# Designing a minibinder for a DUF4242 protein

The starting design is a helical minibinder of 93 residues: MIEEVKKLLEEFEEKDEEEILVEAVQEYLKLDKEDKKELRKELYDAFIHYIKKFPKDENLRELLKQAKEEFKKIDPNLLFKLDIYEGAVEANQ

Its target is a DUF4242 domain-containing protein from Pseudomonadota, possibly a single domain of it: MAIYRITRFTSSDMDKAMAKAEEAREEVSAVGAELIDLAADADGNGVVVAKYPDAATMEAATATAQKVFGQLVAEGLMDGDSISIWTGEVGVSM

Computed backbone of the complex, before any changes:
């Protein structure tokens, strides 16, 4: 069953965070996600929404996701203490 | 036993002595499942503190491996965050 990994975070410089995430596009696109979006509001709150075709694909993508998030944290573009992860299987698709 | 682990974790964060964290982990491992769940964030915070303060400590890797095995059972999201922080520390080397 399809599954989401949704990661919430804060950033003091969201424009730079998004630009840095854009640099990882090629590496991230290779992991087999159906969808990966980074969305942000005007108050420094962000969310990464990743949809995978199954749990095995999501698990295989874990190291790449952690690496990209680690780079953002290391550069001060993502507040590591703010990170909240949620996973959920798709039960209804419209 | 919960109170003893909690006190050890607080003492570790004040003194930054590895031996205190080792003892805290040893006592944490003796807790039952519900008590481990109750203290999971305190253990996580102590490891984040350790990773941030002592990023090149070789003894950290063995202790962190033990903690990760517990987090995998109790709260996989905390394991995910620990791996992010470990990666961030390695990127800053």
């Amino acid at each position: 069953m399809a599954i989401y990994r949704i990661t919430r975070f804060t950033s003091s410089d969201m424009d730079k965070a998004m630009a840095k995430a854009e640099e990882a596009r090629e590496e991230v696109s290779a992991v087999g996600a159906e969808l990966i979006d980074l969305a942000a509001d005007a108050d420094g709150n962000g969310v990464v929404v990743a949809k995978y075709p199954d749990a095995a694909t999501m698990e295989a993508a874990t190291a790449t996701a952690q690496k990209v998030f680690g780079q953002l944290v290391a550069e001060g573009l993502m507040d590591g203490d703010s990170i909240s992860i949620w996973t959920g299987e798709v039960g209804v698709s419209m | 036993m919960i109170e003893e682990v909690k006190k050890l974790l607080e003492e570790f964060e004040e003194k930054d002595e590895e031996e205190i964290l080792v003892e805290a982990v040893q006592e944490y491992l003796k807790l039952d499942k519900e008590d481990k769940k109750e203290l999971r964030k305190e253990l996580y915070d102590a490891f984040i503190h350790y990773i941030k303060k002592f990023p090149k400590d070789e003894n950290l890797r063995e202790l962190l491996k033990q903690a990760k095995e517990e987090f995998k059972k109790i709260d996989p999201n905390l394991l995910f965050k620990l791996d992010i922080y470990e990666g961030a520390v390695e990127a800053n080397q």

All structures and outcomes here are computed, not measured.

The binder lays its fifth helix against the target. Binder F80 and I84 meet target Q66 and F69 on a helix, with F80 also reaching target strand residues R5 and I85. Binder K81 and Y85 lie along the target stretch from G80 to I85, and binder A88 and N92 rest near target A74. From the third helix, binder K52 forms a salt bridge with target D81.

Every mutation is in the binder, and each design is built on the best so far, called the incumbent.

## 1. I84Y

Binder I84 sits against target Q66, F69 and I83. What happens if it becomes tyrosine?

Result: Predicted affinity decreases sharply, and the starting design remains the incumbent. The mutant cannot be placed reliably on the target. A large aromatic ring probably does not fit the space isoleucine fills.

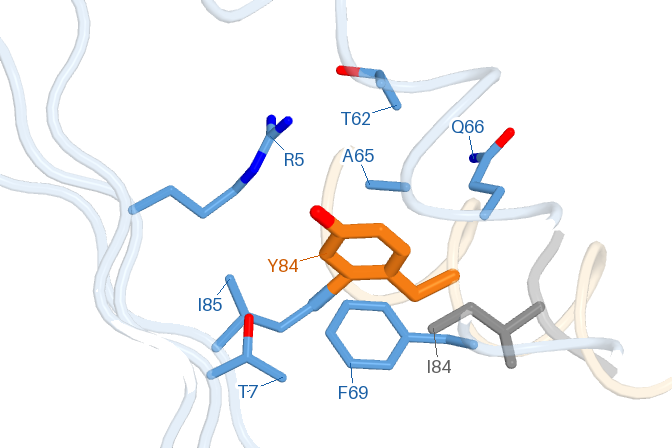
I84Y beside target Q66, F69 and I85, with the old side chain gray, the new one orange and target residues blue. Throughout, dashed lines are the polar contacts of just the one model drawn; the text counts only contacts that most of the models share.

## 2. K52H and K81I

Binder K52 pairs with target D81, while K81 touches target I83 and I85 and hydrogen-bonds to the I83 backbone. What does replacing both lysines do?

Result: Predicted binding is about the same, so the incumbent stays. Binder I81 still touches both isoleucines, but the salt bridge and backbone bond disappear, as does binder D83's hydrogen bond to target Q66. These polar links may matter little, or the added nonpolar surface may offset their loss.

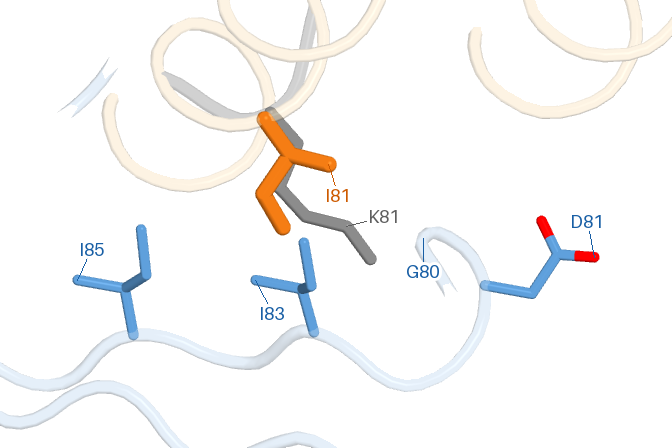
K81I near target D81, I83 and I85.

## 3. G87F

Binder G87, on the fifth helix, has no consistent contact with the target. How does phenylalanine fare there?

Result: This design is a far better predicted binder and becomes the incumbent. F87 lies against target Q66 and K67. Its ring likely covers the hydrocarbon portions of those long polar side chains, and replacing glycine may also steady the helix.

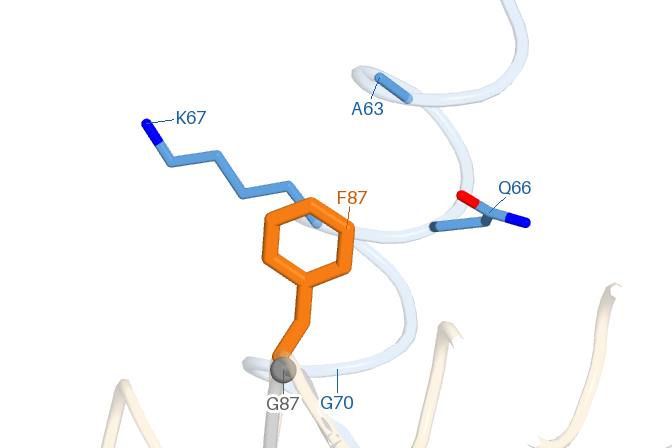
G87F beside target A63, Q66, K67 and G70.

## 4. F80W

Binder F80 nestles among target R5, T62, Q66, F69 and I85. What follows from enlarging its ring?

Result: The mutation is predicted to impair binding and is dropped. W80 touches the same residues and binder N77 gains target S84, but binder K81 loses its bond to the target I83 backbone and its contact with target I85. The bulkier ring may nudge the helix out of position.

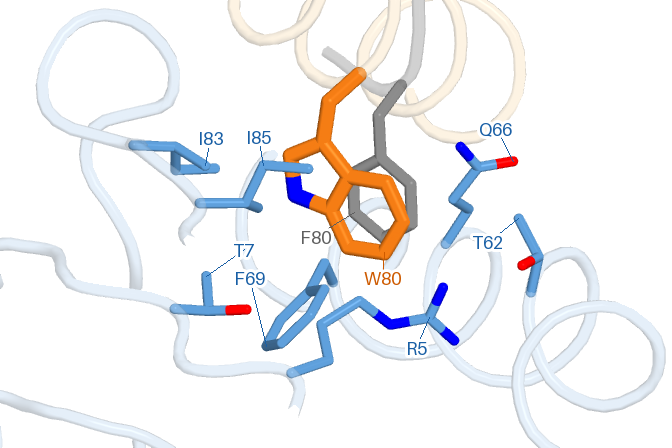
F80W among target R5, T62, Q66, F69 and I85.

## 5. N77T, F80L and A91Y

Binder N77 hydrogen-bonds to the backbone of target I85, F80 spans the target's helix and strands, and A91 grazes target A74. How do these mutations add up?

Result: The design is a poorer predicted binder, so the incumbent holds. Y91 meets target Q71 and A74 and hydrogen-bonds to target E75. However, T77 lacks the backbone bond, and L80 misses target T62 and F69. Losses at that end plausibly outweigh the gains, though no mutation is tested alone.

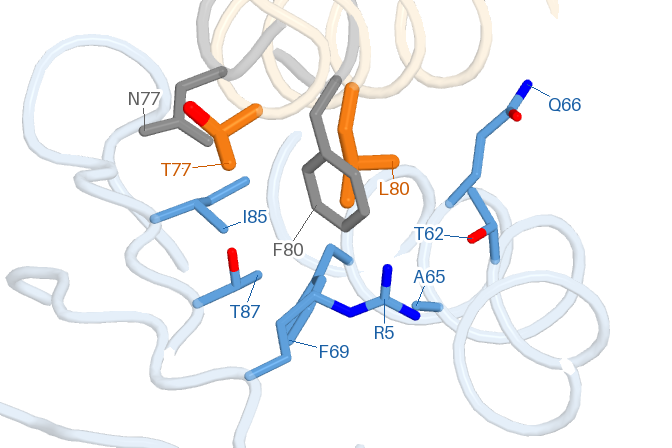
F80L and N77T near target R5, T62, F69 and I85.

## 6. I84D, Y85W and A88V

Binder I84 contacts target Q66, F69 and I83, Y85 hydrogen-bonds to target D81, and A88 fits against target G70, V73 and A74. What comes of changing all three?

Result: This is expected to be a much weaker binder and is discarded. No dependable pose emerges. Burying a charge at position 84 could be costly, as could crowding at 85 or 88, but the effects cannot be separated.

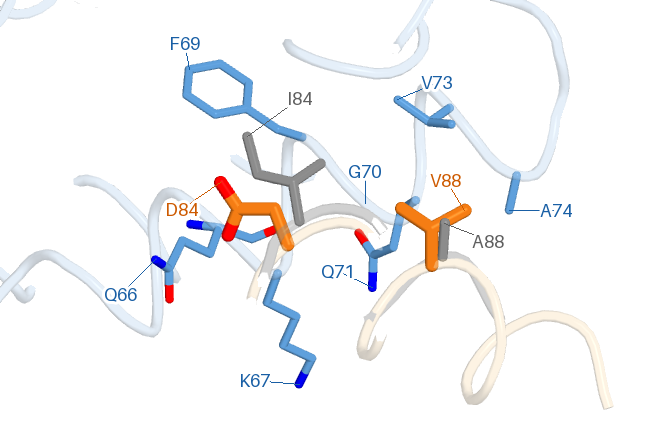
I84D and A88V laid onto the incumbent's pose, near target F69, G70, V73 and A74.

## 7. N77F, F80K and F87Y

Binder N77 bonds to the target I85 backbone, F80's partners include target R5 and F69, and F87 covers target Q66 and K67. Which way does this combination move the prediction?

Result: Predicted affinity decreases greatly, leaving the incumbent in place. The binder's position is uncertain. One suspect is lysine at 80, which would put a positive charge near target R5 on an otherwise largely nonpolar patch.

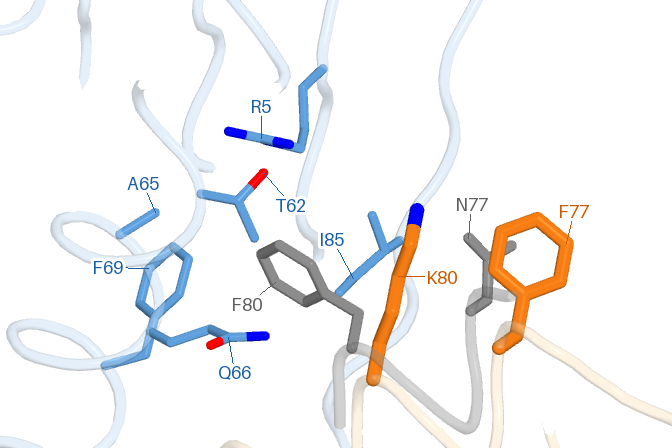
F80K and N77F with target R5, F69 and I85.

## 8. D83Q and I84V

Binder D83 hydrogen-bonds to target Q66, and I84 leans on target Q66, F69 and I83. What if the first loses its charge and the second a carbon?

Result: The pair is predicted to improve binding, and both mutations join G87F in the incumbent. Q83 and V84 keep their predecessors' partners. Binder F80 now reaches target I83, Y85 settles against target D81, and K81 moves its backbone bond from target I83 to D81. Valine may allow closer seating, or glutamine may suit the helix better than aspartate.

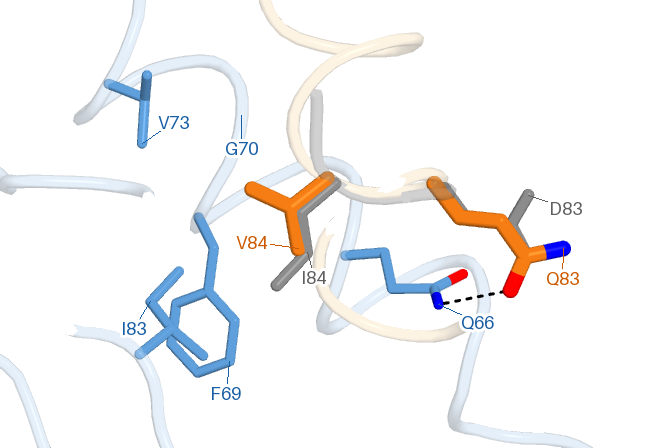
I84V and D83Q beside target Q66, F69 and I83.

## 9. F80M, F87Y and N92D

Binder F80 now contacts target T62, Q66, F69, I83 and I85. Binder F87 meets target Q66 and K67, and N92 touches target A74. How do their replacements compare?

Result: A far poorer predicted binder results, and nothing is carried forward. M80 gains target R5 but loses T62 and I83, Y87 keeps the same partners, and D92 only brushes target A74. Losing the ring at 80 is a plausible cause, though the other mutations may contribute.

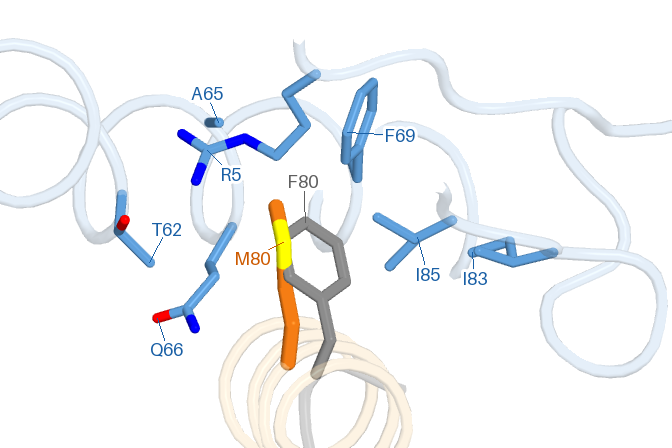
F80M among target R5, T62, F69, I83 and I85.

## 10. N77R, F80W and F87L

Binder N77 bonds to the target I85 backbone, while the rings of F80 and F87 flank target Q66. What is the effect of enlarging the first two and shrinking the third?

Result: The combination is predicted to impair binding severely and is set aside. R77 loses the backbone bond, L87 misses target K67, and binder V84 leaves target I83. W80 makes broad contact, including a bond from its backbone to target Q66, but design 4 suggests that its bulk has a cost.

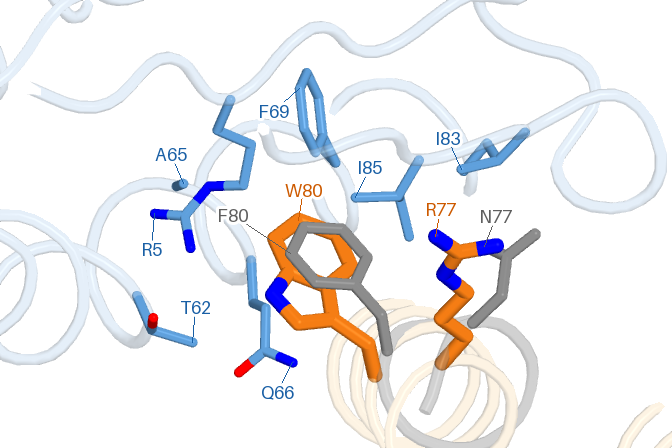
F80W and N77R near target R5, A65, Q66 and I85.

## 11. K81E and Q83M

Binder K81 bonds to the backbone of target D81 and touches target I83, while Q83 hydrogen-bonds to target Q66. What do glutamate and methionine do here?

Result: The design is expected to be a far weaker binder, and the incumbent stands. There is no trustworthy pose to inspect. Since design 2 tolerates losing the lysine, repulsion between binder E81 and target D81 seems a likelier cause, perhaps compounded by losing glutamine's hydrogen bond.

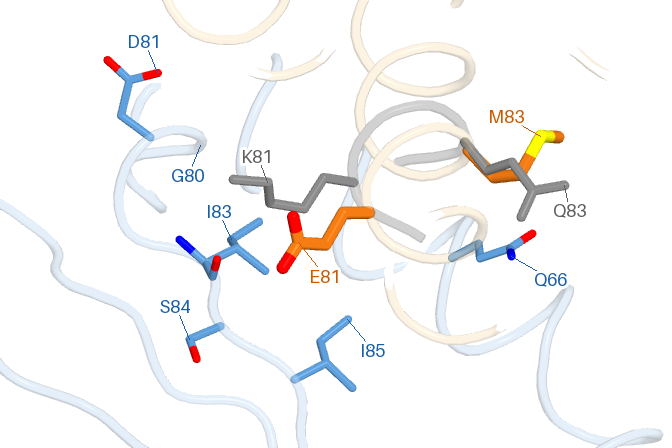
K81E and Q83M with target Q66, D81 and I83.

## 12. F80Y, Y85F and N92Q

Binder F80 occupies the patch around target F69, Y85 hydrogen-bonds to both side chain and backbone of target D81, and N92 touches target A74. What if one ring gains a hydroxyl, the other loses one, and the amide lengthens?

Result: Predicted affinity increases, making this the new incumbent. Y80 keeps the old contacts and adds a hydrogen bond from its own backbone to target Q66. F85 gives up its hydrogen bonds but still rests on target V73, G80 and D81, and Q92 stays on target A74. The lost bonds may have barely repaid the cost of shedding water, although no single mutation can take the credit.

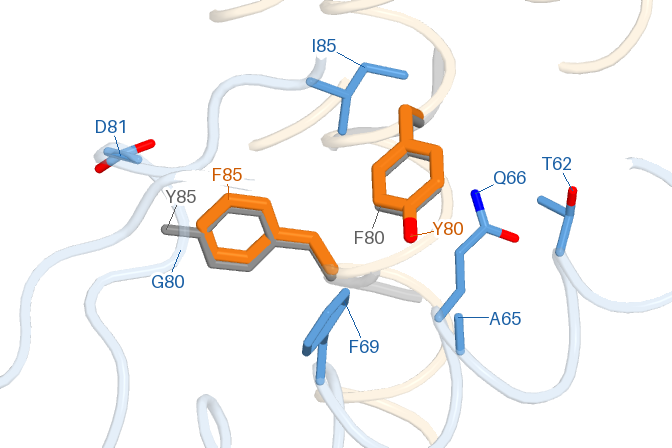
F80Y and Y85F beside target Q66, F69, G80 and D81.

## 13. Y80K, A91I and Q92Y

Binder Y80 stretches from target T62 to I85, while A91 skims target A74 and Q92 rests on it. How does this trio of mutations fare?

Result: This is a much poorer predicted binder, so the incumbent is kept. As in design 7, which also has lysine at 80, no reliable pose is found. The recurrence suggests that this site disfavors lysine, but both designs carry other mutations.

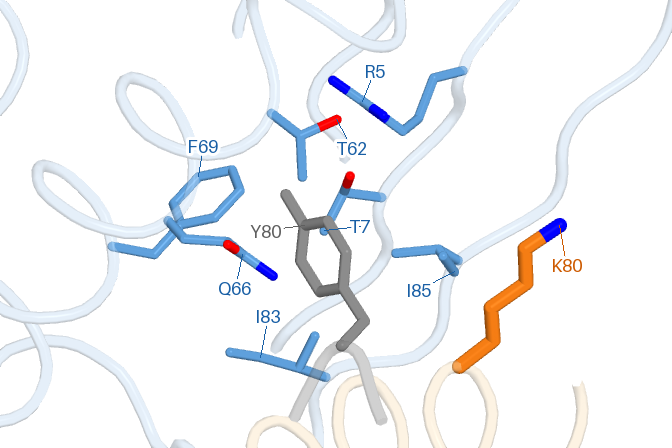
Y80K laid onto the incumbent's pose, among target R5, T62, F69 and I85.

## 14. Y44M

Binder Y44, on the third helix, makes only glancing contact with target D81. What does methionine change?

Result: The mutant is expected to be a weaker binder and is not kept. M44 has no lasting target contact. Binder Y80 and V84 lose target I83, and F85 loses target V73, although K81 regains its bond to the target I83 backbone. Y44 may therefore help position the fifth helix.

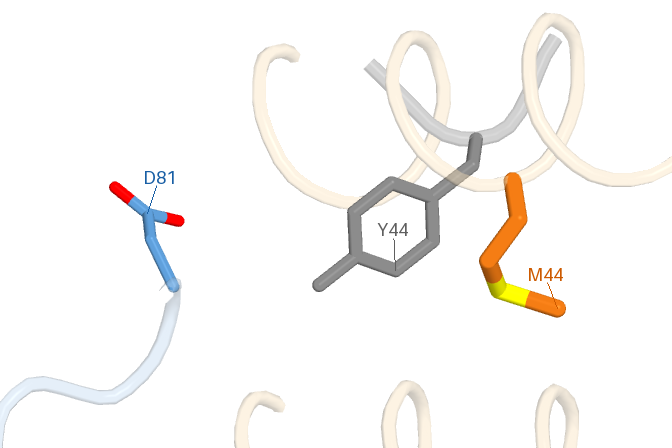
Y44M near target D81.

## 15. K37L

Binder K37, also on the third helix, makes no regular contact with the target. Does leucine shift the prediction?

Result: Predicted affinity is essentially unchanged, and the incumbent keeps K37. L37 does not engage the target either, which probably explains the indifference.

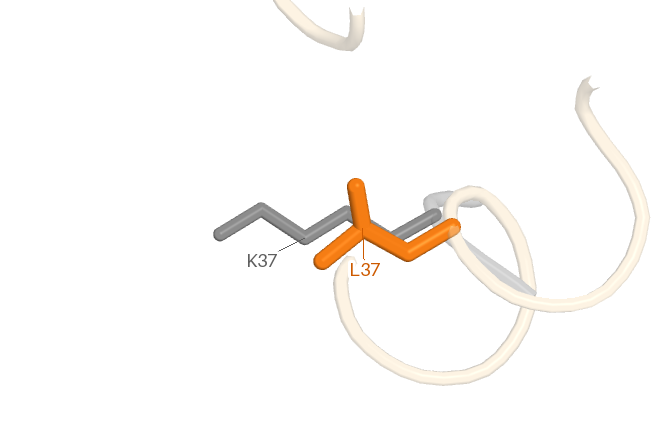
K37L, with no target residue close enough to draw.

## 16. A91F

Binder A91 only just reaches target A74. What happens with phenylalanine in its place?

Result: The design is a comparable predicted binder, so A91 stays. F91 lies against target K67, G70 and Q71, and the contacts do not explain why this brings no gain.

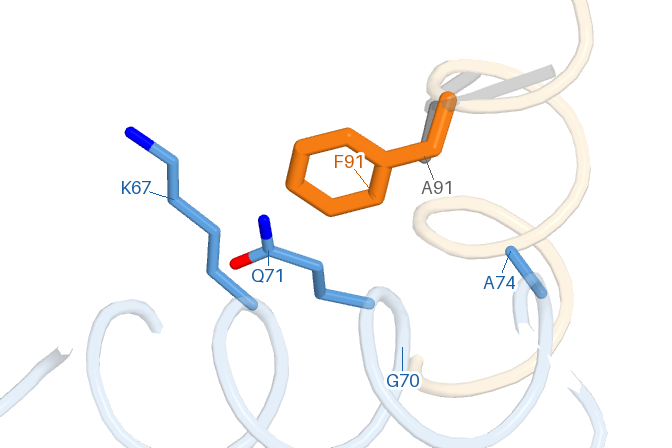
A91F beside target K67, G70, Q71 and A74.

## The final design

Design 12 is the best overall: MIEEVKKLLEEFEEKDEEEILVEAVQEYLKLDKEDKKELRKELYDAFIHYIKKFPKDENLRELLKQAKEEFKKIDPNLLYKLQVFEFAVEAQQ

It carries F80Y, D83Q, I84V, Y85F, G87F and N92Q. It is a far better predicted binder than the start, and its interface is modelled with confidence.

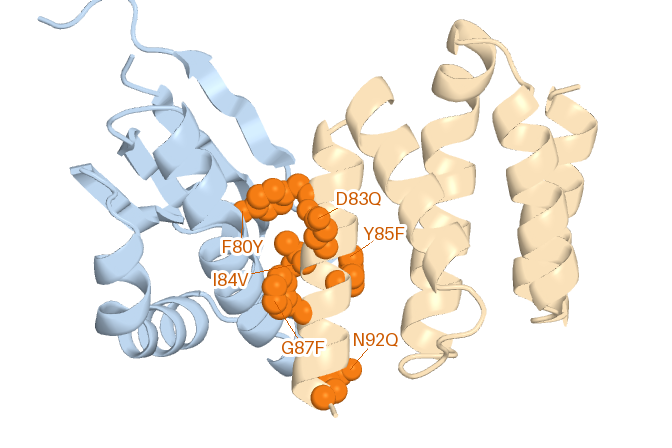
The final complex, with the target pale blue, the binder pale orange and side chains that differ from the start as orange spheres.

## What this target wants

The predictions favor a binder helix with aromatic rings at positions 80, 85 and 87 around compact side chains at 84 and 88. Phenylalanine at 87, against target Q66 and K67, is the clearest isolated gain. Position 80 does best with tyrosine or phenylalanine over target F69 and I85, position 84 with valine or isoleucine, and position 85 can do without a hydroxyl.

Around this core, the favored binder keeps A88 against the target helix, N77 and K81 bonding to target backbone, Q83 bonding to target Q66, Q92 on target A74, and Y44 as a likely support.

The predictions disfavor tryptophan at binder position 80, tyrosine at 84 and methionine at 44. Designs with several mutations also argue, less cleanly, against a nonaromatic residue at 80 and negative charge at 81 or 84. Extra contact at 91 brings no predicted benefit by itself.